The target is a stress-response A/B barrel domain-containing protein from Ustilaginales, or possibly one domain of it: MPVIHVVSFKYKESVSSQERLELYSQFGTFKTQCLYTDNQPYILGLKSSTENTSPENAGKGFHHIFITTFPSQDHVKYYLDKDPVHLAFVDKVKAALDDVFIYDFDV

The starting design is an 88-residue minibinder: DKESREEKLILEASYKHIKEYIKQYEKGAAKNGINLDEELKELKKLAKKFKEAIEKGDDDNAEKIAIKAAQKQAEIFQLIQEAKKKNQ

The predicted pose of the binder on its target:
Amino acid sequence: MPVIHVVSFKYKESVSSQERLELYSQFGTFKTQCLYTDNQPYILGLKSSTENTSPENAGKGFHHIFITTFPSQDHVKYYLDKDPVHLAFVDKVKAALDDVFIYDFDV
Amino acid sequence: DKESREEKLILEASYKHIKEYIKQYEKGAAKNGINLDEELKELKKLAKKFKEAIEKGDDDNAEKIAIKAAQKQAEIFQLIQEAKKKNQ
Repeated sequence: MPVIHVVSFKYKESVSSQERLELYSQFGTFKTQCLYTDNQPYILGLKSSTENTSPENAGKGFHHIFITTFPSQDHVKYYLDKDPVHLAFVDKVKAALDDVFIYDFDV
Repeated sequence: DKESREEKLILEASYKHIKEYIKQYEKGAAKNGINLDEELKELKKLAKKFKEAIEKGDDDNAEKIAIKAAQKQAEIFQLIQEAKKKNQ
């Protein structure tokens, strides 16, 4: 079953707008750069935004959101545990975040 | 519009990363005493084609080239890691 993987970042105040945009753009490369065990791209979709446009304005100070679609829970596990592109990004972004929101559901 | 600007930023980030990785791979090959000239030549050719596709606004072709570049990068990275193990 396909999985929707929702991630939102809340950056530390010390992280510049330029650095935030660089991290955003790097996440955006995952659709072409993340390869599965068969050496093929496996992310089915990636939608993201730098701006909360909700009228409620209830984003709780989170700055960026990324909605990534995977073919299965096994692909999500590989992405989280093994994918070197994702793992390198985690090492880079971890120091920049005050908080992270993660929510998954099957579709 | 905003969506078009963000898409352009992602494509430019992809190109920048390929160029940065080429520099890292050249250093890694030299440090570990292996010749990756043919592999790096192919990756540099893909990077040039990728830049040309971005400039033409040919997003479908740019995406295909970015995938081929990522696959070549994975190959080069594996070769460098294998050489590092032999040198230990």

The site centers on a helical stretch of the target from L21 to Q33, flanked by a loop carrying L35, N39 and P41 and another carrying T50 and E51. Binder helix 1 runs from target E51 and T50 across Y24, S25, G28 and T29. Binder helix 3 meets target K31, T32, Q33 and the N39 loop. Below, target residues are always labeled as such, and all others belong to the binder.

Every structure and binding outcome here comes from computation rather than experiment.

## Candidate 1: A74N

A74, on helix 3, only grazes target L35 and N39. The predicted effect of A74N on binding is favorable. The asparagine forms a hydrogen bond with target N39, so the gain probably comes from an amide reaching a polar partner that a methyl group cannot use. A74N joins the running best.

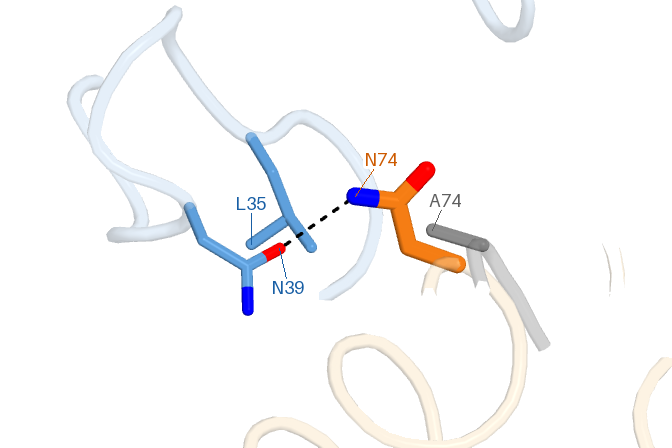
A74N beside target L35 and N39, with the old side chain in gray, the new one in orange and target residues in blue. Here and below, any dashes link polar atoms that lie close in one sampled model; the discussion ignores those that don't recur across predictions.

## Candidate 2: L9P/A13M

On helix 1, L9 rests against target L21, and A13 against target S25. L9P/A13M is computed to be unfavorable for binding and is dropped.

M13 spreads over target E22, S25 and T29, but P9 only brushes target S25. K2 also loses its salt bridge to target E51, and E6 its hold on target Y24. Proline lacks the backbone NH that a helix needs and plausibly distorts this end, though neither edit is tested alone.

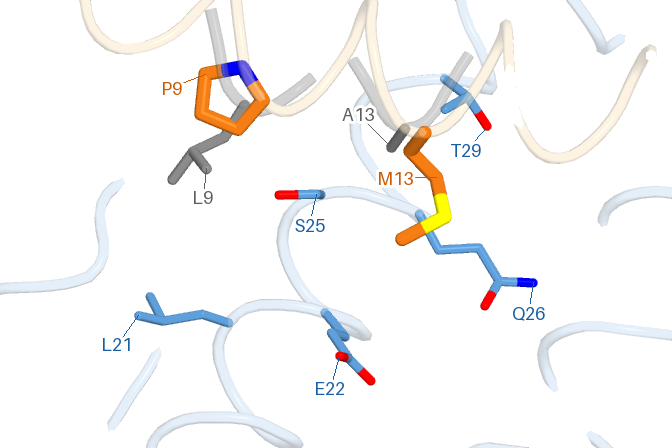
L9P/A13M with target L21, E22, S25, Q26 and T29.

## Candidate 3: I10S/A66Q

I10 on helix 1 lies over target G28 and T29, while A66 on helix 3 meets target T32. The I10S/A66Q variant is predicted to associate far less readily than the running best and is discarded.

No reliable bound arrangement emerges. Serine may leave the space over the target's glycine unfilled, glutamine may crowd a spot sized for alanine, or both.

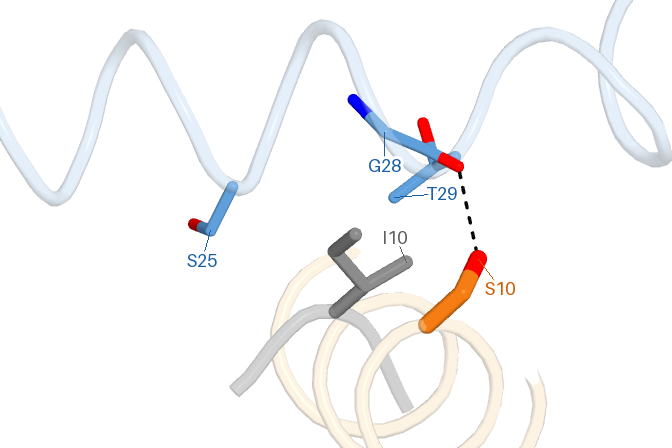
The I10S edit with target S25, G28 and T29.

## Candidate 4: F77K

F77, on helix 3, has no lasting contact with the target. The modelled effect of F77K is strongly detrimental, so F77 stays. The binder can no longer be placed with confidence, which direct contacts do not explain. The aromatic ring may support the binder's own helix packing in a way that a charged lysine cannot.

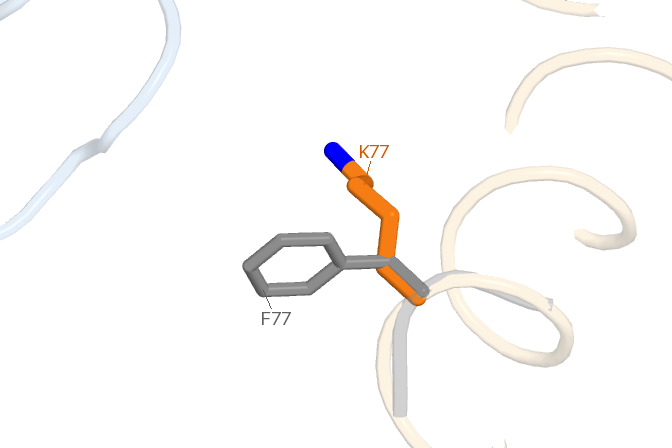
F77K laid onto the earlier design's pose, with no target residue close enough to draw.

## Candidate 5: A13R

A13 sets its methyl group against target S25. A13R comes out neutral for predicted binding and is not kept.

Arginine touches target E22, S25, Q26 and T29 and forms a salt bridge with that glutamate, while I10 gains contact with target S25. However, R13 also approaches the positive target K92. Repulsion and the cost of ordering a long side chain may cancel the gains.

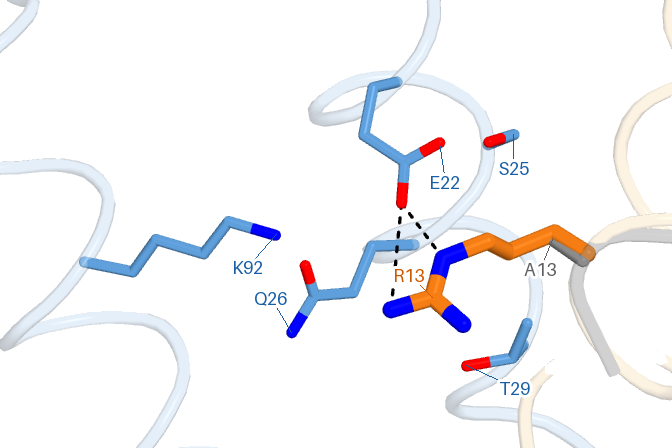
A13R among target E22, S25, Q26, T29 and K92.

## Candidate 6: A13E

The same alanine, on target S25, now takes the opposite charge. The A13E variant is expected to associate about as readily as the running best, which keeps A13. Glutamate touches target S25 and T29 without forming a salt bridge. This position seems to have room for long side chains but little reward for either charge.

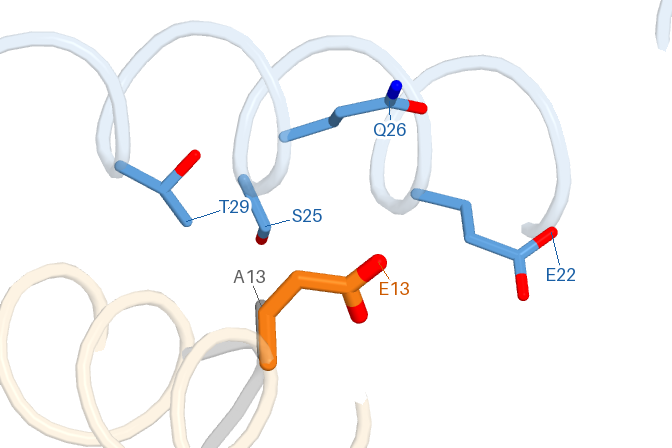
A13E with target E22, S25, Q26 and T29.

## Candidate 7: A70G

A70, on helix 3, nestles against target Q33 and L35. The predicted effect of A70G is detrimental, and the edit is dropped.

Glycine hardly reaches either residue, although the backbone of A66 gains a hydrogen bond to target Q33. Removing the methyl group probably costs both close packing and helix stability, since glycine makes a backbone more flexible.

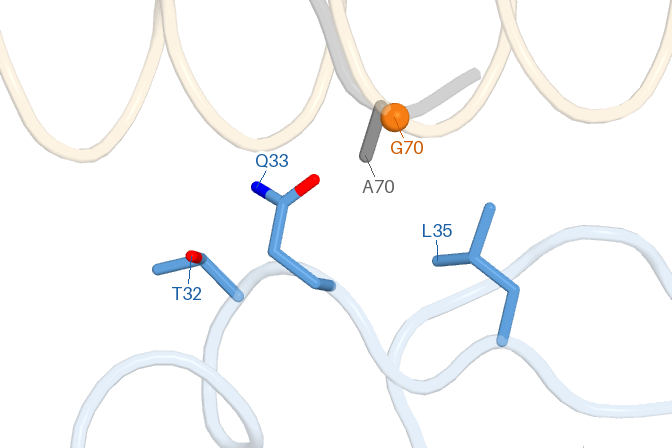
A70G with target T32, Q33 and L35.

## Candidate 8: S14D/H17I

On helix 1, S14 just brushes target T29, and H17 leans on target Q26. S14D/H17I is computed to be strongly favorable for binding, and both edits enter the running best.

D14 lies against target T29 and hydrogen-bonds to target T32, while I17 covers target T29 and Q33. Elsewhere, Q73 gains a hydrogen bond to target Q33, E6 settles against target T50 and I10 against target S25, though L9 leaves target L21. Threonine offers both a hydroxyl and a methyl group, so a hydrogen-bond acceptor beside a branched hydrophobe plausibly suits this patch. The credit belongs to the pair.

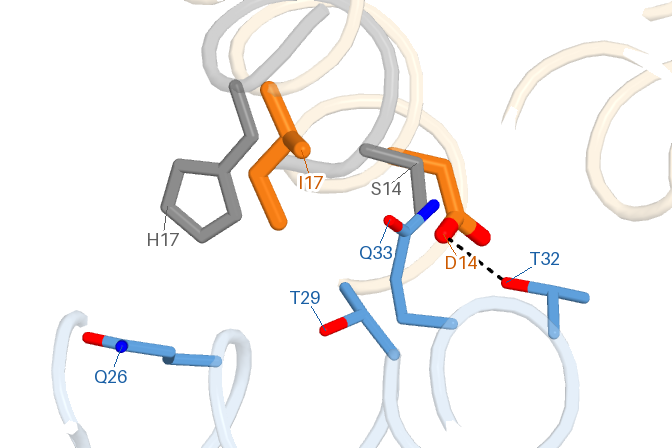
S14D/H17I with target Q26, T29, T32 and Q33.

## Candidate 9: Y21K

Y21, farther along helix 1, makes only glancing contact with target Q33. The Y21K variant is predicted to associate more readily than the running best and replaces it.

K21 has no persistent target partner, and I10 loses its contact with target S25, so the contacts do not explain the gain. A flexible, well-solvated lysine may simply suit the rim of the interface better than a bulky ring.

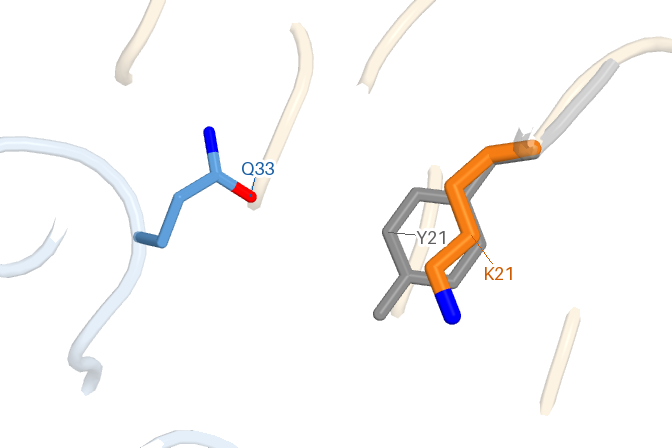
Y21K with target Q33.

## Candidate 10: R5E

R5, near the start of helix 1, does not consistently touch the target. The modelled effect of R5E on binding is neutral, and R5 stays. Glutamate finds no partner either. Tolerance of a full charge reversal suggests that this side chain mostly faces solvent.

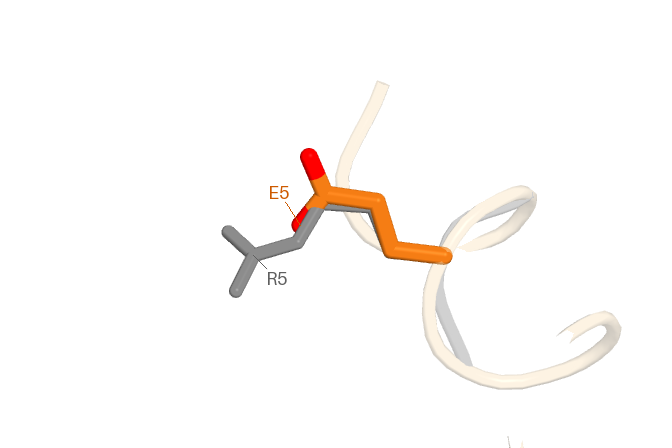
R5E, with no target residue near enough to draw.

## Candidate 11: E12L/A13E

E12 has no regular target contact, and its neighbor A13 rests on target S25. E12L/A13E is unfavorable for predicted binding and is set aside.

L12 stays clear of the target, while E13 touches target S25, Q26 and T29. A13E alone is neutral in candidate 6, which casts suspicion on the leucine. However, that candidate lacks D14, and placing E13 beside another acid could also carry a cost.

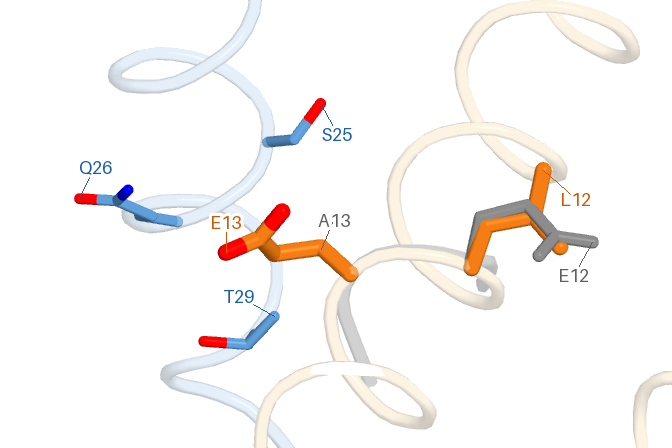
E12L/A13E with target S25, Q26 and T29.

## Candidate 12: D14E

D14 contacts target T29 and hydrogen-bonds to target T32. The D14E variant is expected to associate about as readily as the running best, so D14 remains. Glutamate keeps the hydrogen bond and lies against both threonines. Presenting a carboxylate here appears to matter more than the exact length of the side chain.

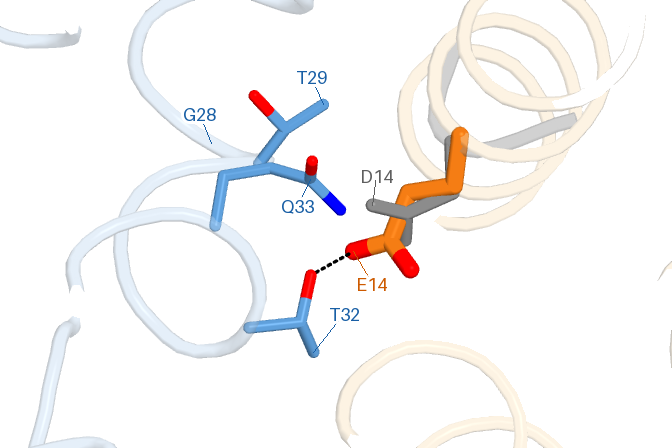
D14E with target G28, T29, T32 and Q33.

## Candidate 13: D14L/I17Y

D14 supplies the hydrogen bond to target T32, and I17 covers target T29 and Q33. The computed effect of D14L/I17Y is detrimental, and neither edit is kept.

L14 touches target T29 and Q33 but cannot make that bond, and Y17 only skims target Q26, Q33 and V85. The A66 backbone gains a hydrogen bond to target Q33 and A70 meets target L35, while K2 and E6 lose packing against target E51 and T50, respectively. The missing polar bond and an ill-fitting ring may both contribute.

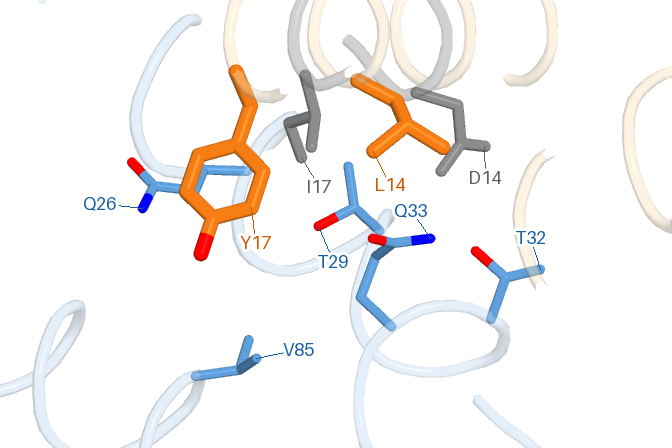
D14L/I17Y with target Q26, T29, T32, Q33 and V85.

## Candidate 14: Q78I

Q78, late in helix 3, has no stable target partner. Q78I registers as neutral for modelled binding and is not adopted. Isoleucine makes no lasting contact either, so the added hydrophobic surface presumably has nothing on the target to cover.

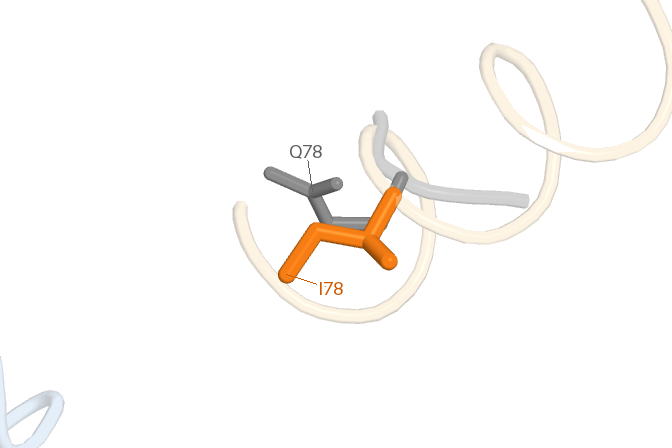
Q78I, with no target residue within drawing range.

## Candidate 15: S4A

S4 sits early in helix 1 without engaging the target. The S4A variant is predicted to associate about as readily as the running best, which stays unchanged. A4 is likewise off the interface. Alanine generally favors helices more than serine does, but any such benefit seems too small to matter here.

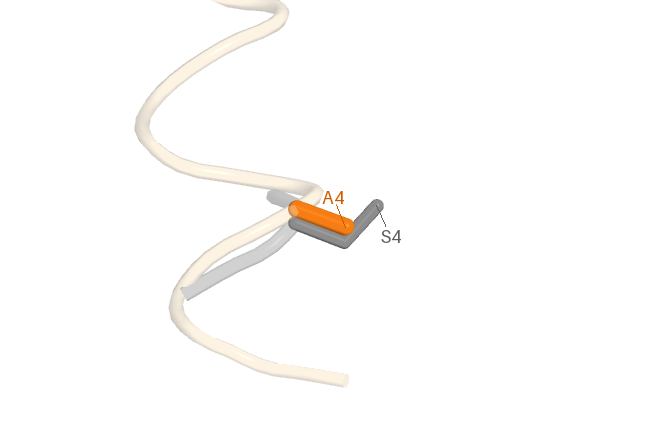
S4A, with no target residue close enough to show.

## Candidate 16: Q73M

In the running best, Q73 on helix 3 only lightly touches target Q33. The predicted effect of Q73M is strongly detrimental, so Q73 stays.

Methionine touches target Q33 just as lightly, and A70 gains contact with target L35. Far from the edit, however, K2 loses its packing against target E51, and E6 loses both its hydrogen bond and its packing with target Y24. A long nonpolar side chain here may shift how the whole binder sits, though the local contacts do not show why.

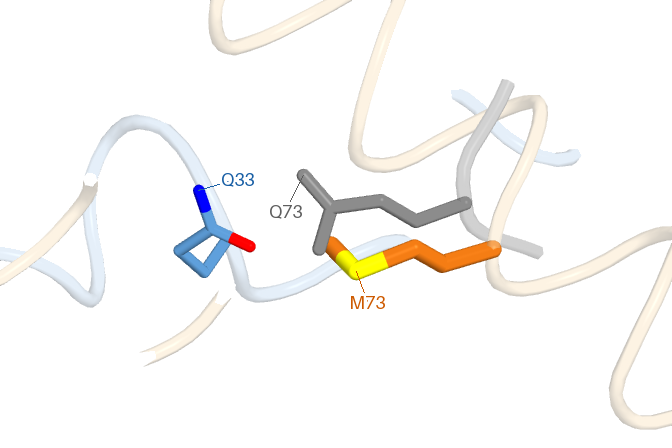
Q73M with target Q33.

## Candidate 17: E6P

E6 lies against target Y24 and T50, hydrogen-bonding to both side chains and to the backbone of the threonine. E6P is computed to be unfavorable for binding and is dropped.

Proline retains only packing against target Y24, and K2 no longer rests against target E51. The lost hydrogen bonds are the likely cause, perhaps compounded by strain in helix 1.

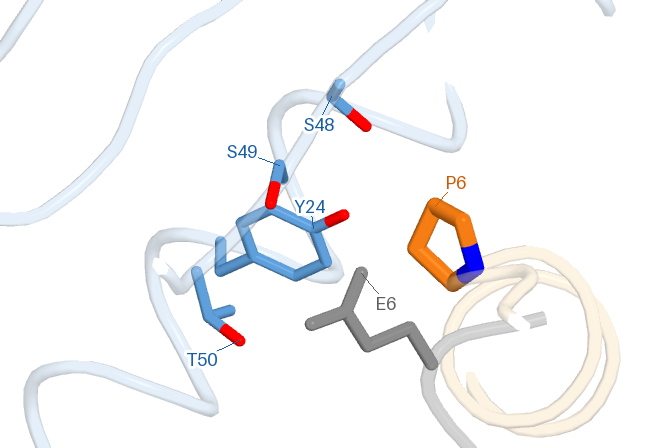
E6P with target Y24, S48, S49 and T50.

## Candidate 18: A70D

A70 sits against target Q33. The A70D variant is expected to associate far less readily than the running best and is discarded.

The modelling finds no dependable placement for it. Aspartate probably forces a charge into a tight space with no compensating partner. Together with A70G, this suggests that the position needs a side chain that is small and nonpolar.

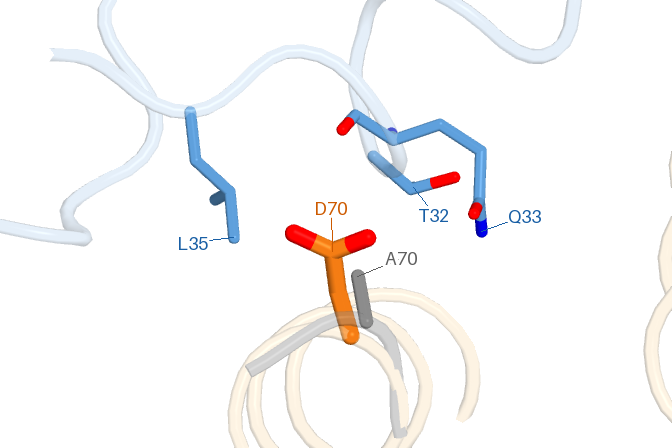
A70D laid onto the earlier design's pose, with target T32, Q33 and L35.

## Candidate 19: Q73T

Q73 makes marginal contact with target Q33. The modelled effect of Q73T on binding is neutral, and the edit is not carried forward.

T73 has no steady partner, while D14 gains a hydrogen bond to target Q33. Glutamine itself thus seems dispensable, and the Q73M result more likely reflects what methionine introduces than what it replaces.

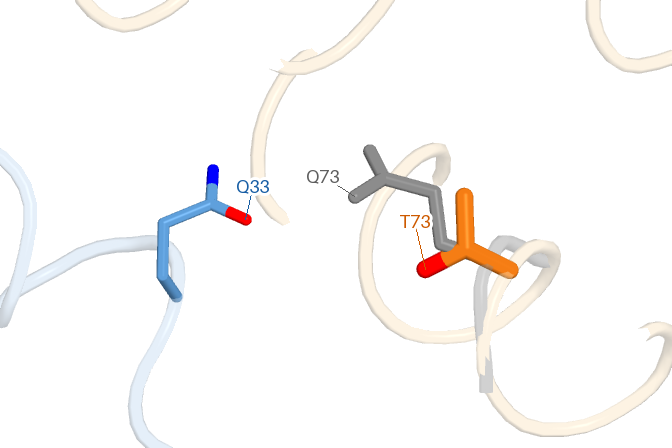
Q73T with target Q33.

## The final design and what the target wants

The overall best is candidate 9, which carries S14D/H17I/Y21K/A74N: DKESREEKLILEADYKIIKEKIKQYEKGAAKNGINLDEELKELKKLAKKFKEAIEKGDDDNAEKIAIKAAQKQNEIFQLIQEAKKKNQ

It is predicted to bind far better than the starting design, and its interface is modelled with confidence.

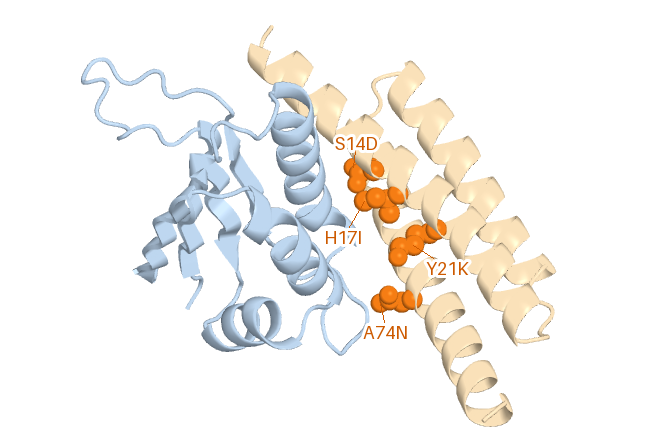
The final complex, with the target in pale blue, the binder in pale orange and the side chains that differ from the start as orange spheres.

On helix 1, the predictions favor branched hydrophobes interspersed with acidic hydrogen-bond acceptors. I10 covers target Y24, G28 and T29, and I17 covers target T29 and Q33. E6 bonds to target Y24 and T50, and either aspartate or glutamate at position 14 bonds to target T32. Alanine suffices at 13, and lysine is preferred to tyrosine at 21. L9 rests on target L21.

On helix 3, they favor alanine at 70 against target Q33 and asparagine at 74 to reach target N39. A66 and I67 meet target T32, and Q71 bonds to the backbone of target N39. Salt bridges from E63 to target K31 and, on helix 1, from K2 to target E51 complete the interface, although neither is tested by an edit.

The predictions argue against proline in the contacting part of helix 1, glycine or aspartate at 70, methionine at 73 and lysine at 77, as well as the pairs I10S/A66Q, E12L/A13E and D14L/I17Y. Positions 4, 5 and 78 tolerate the edits tried, but F77 shows that a residue can matter without touching the target. Overall, the predictions favor a close fit and well-placed polar partners over side chains that merely reach more of the target.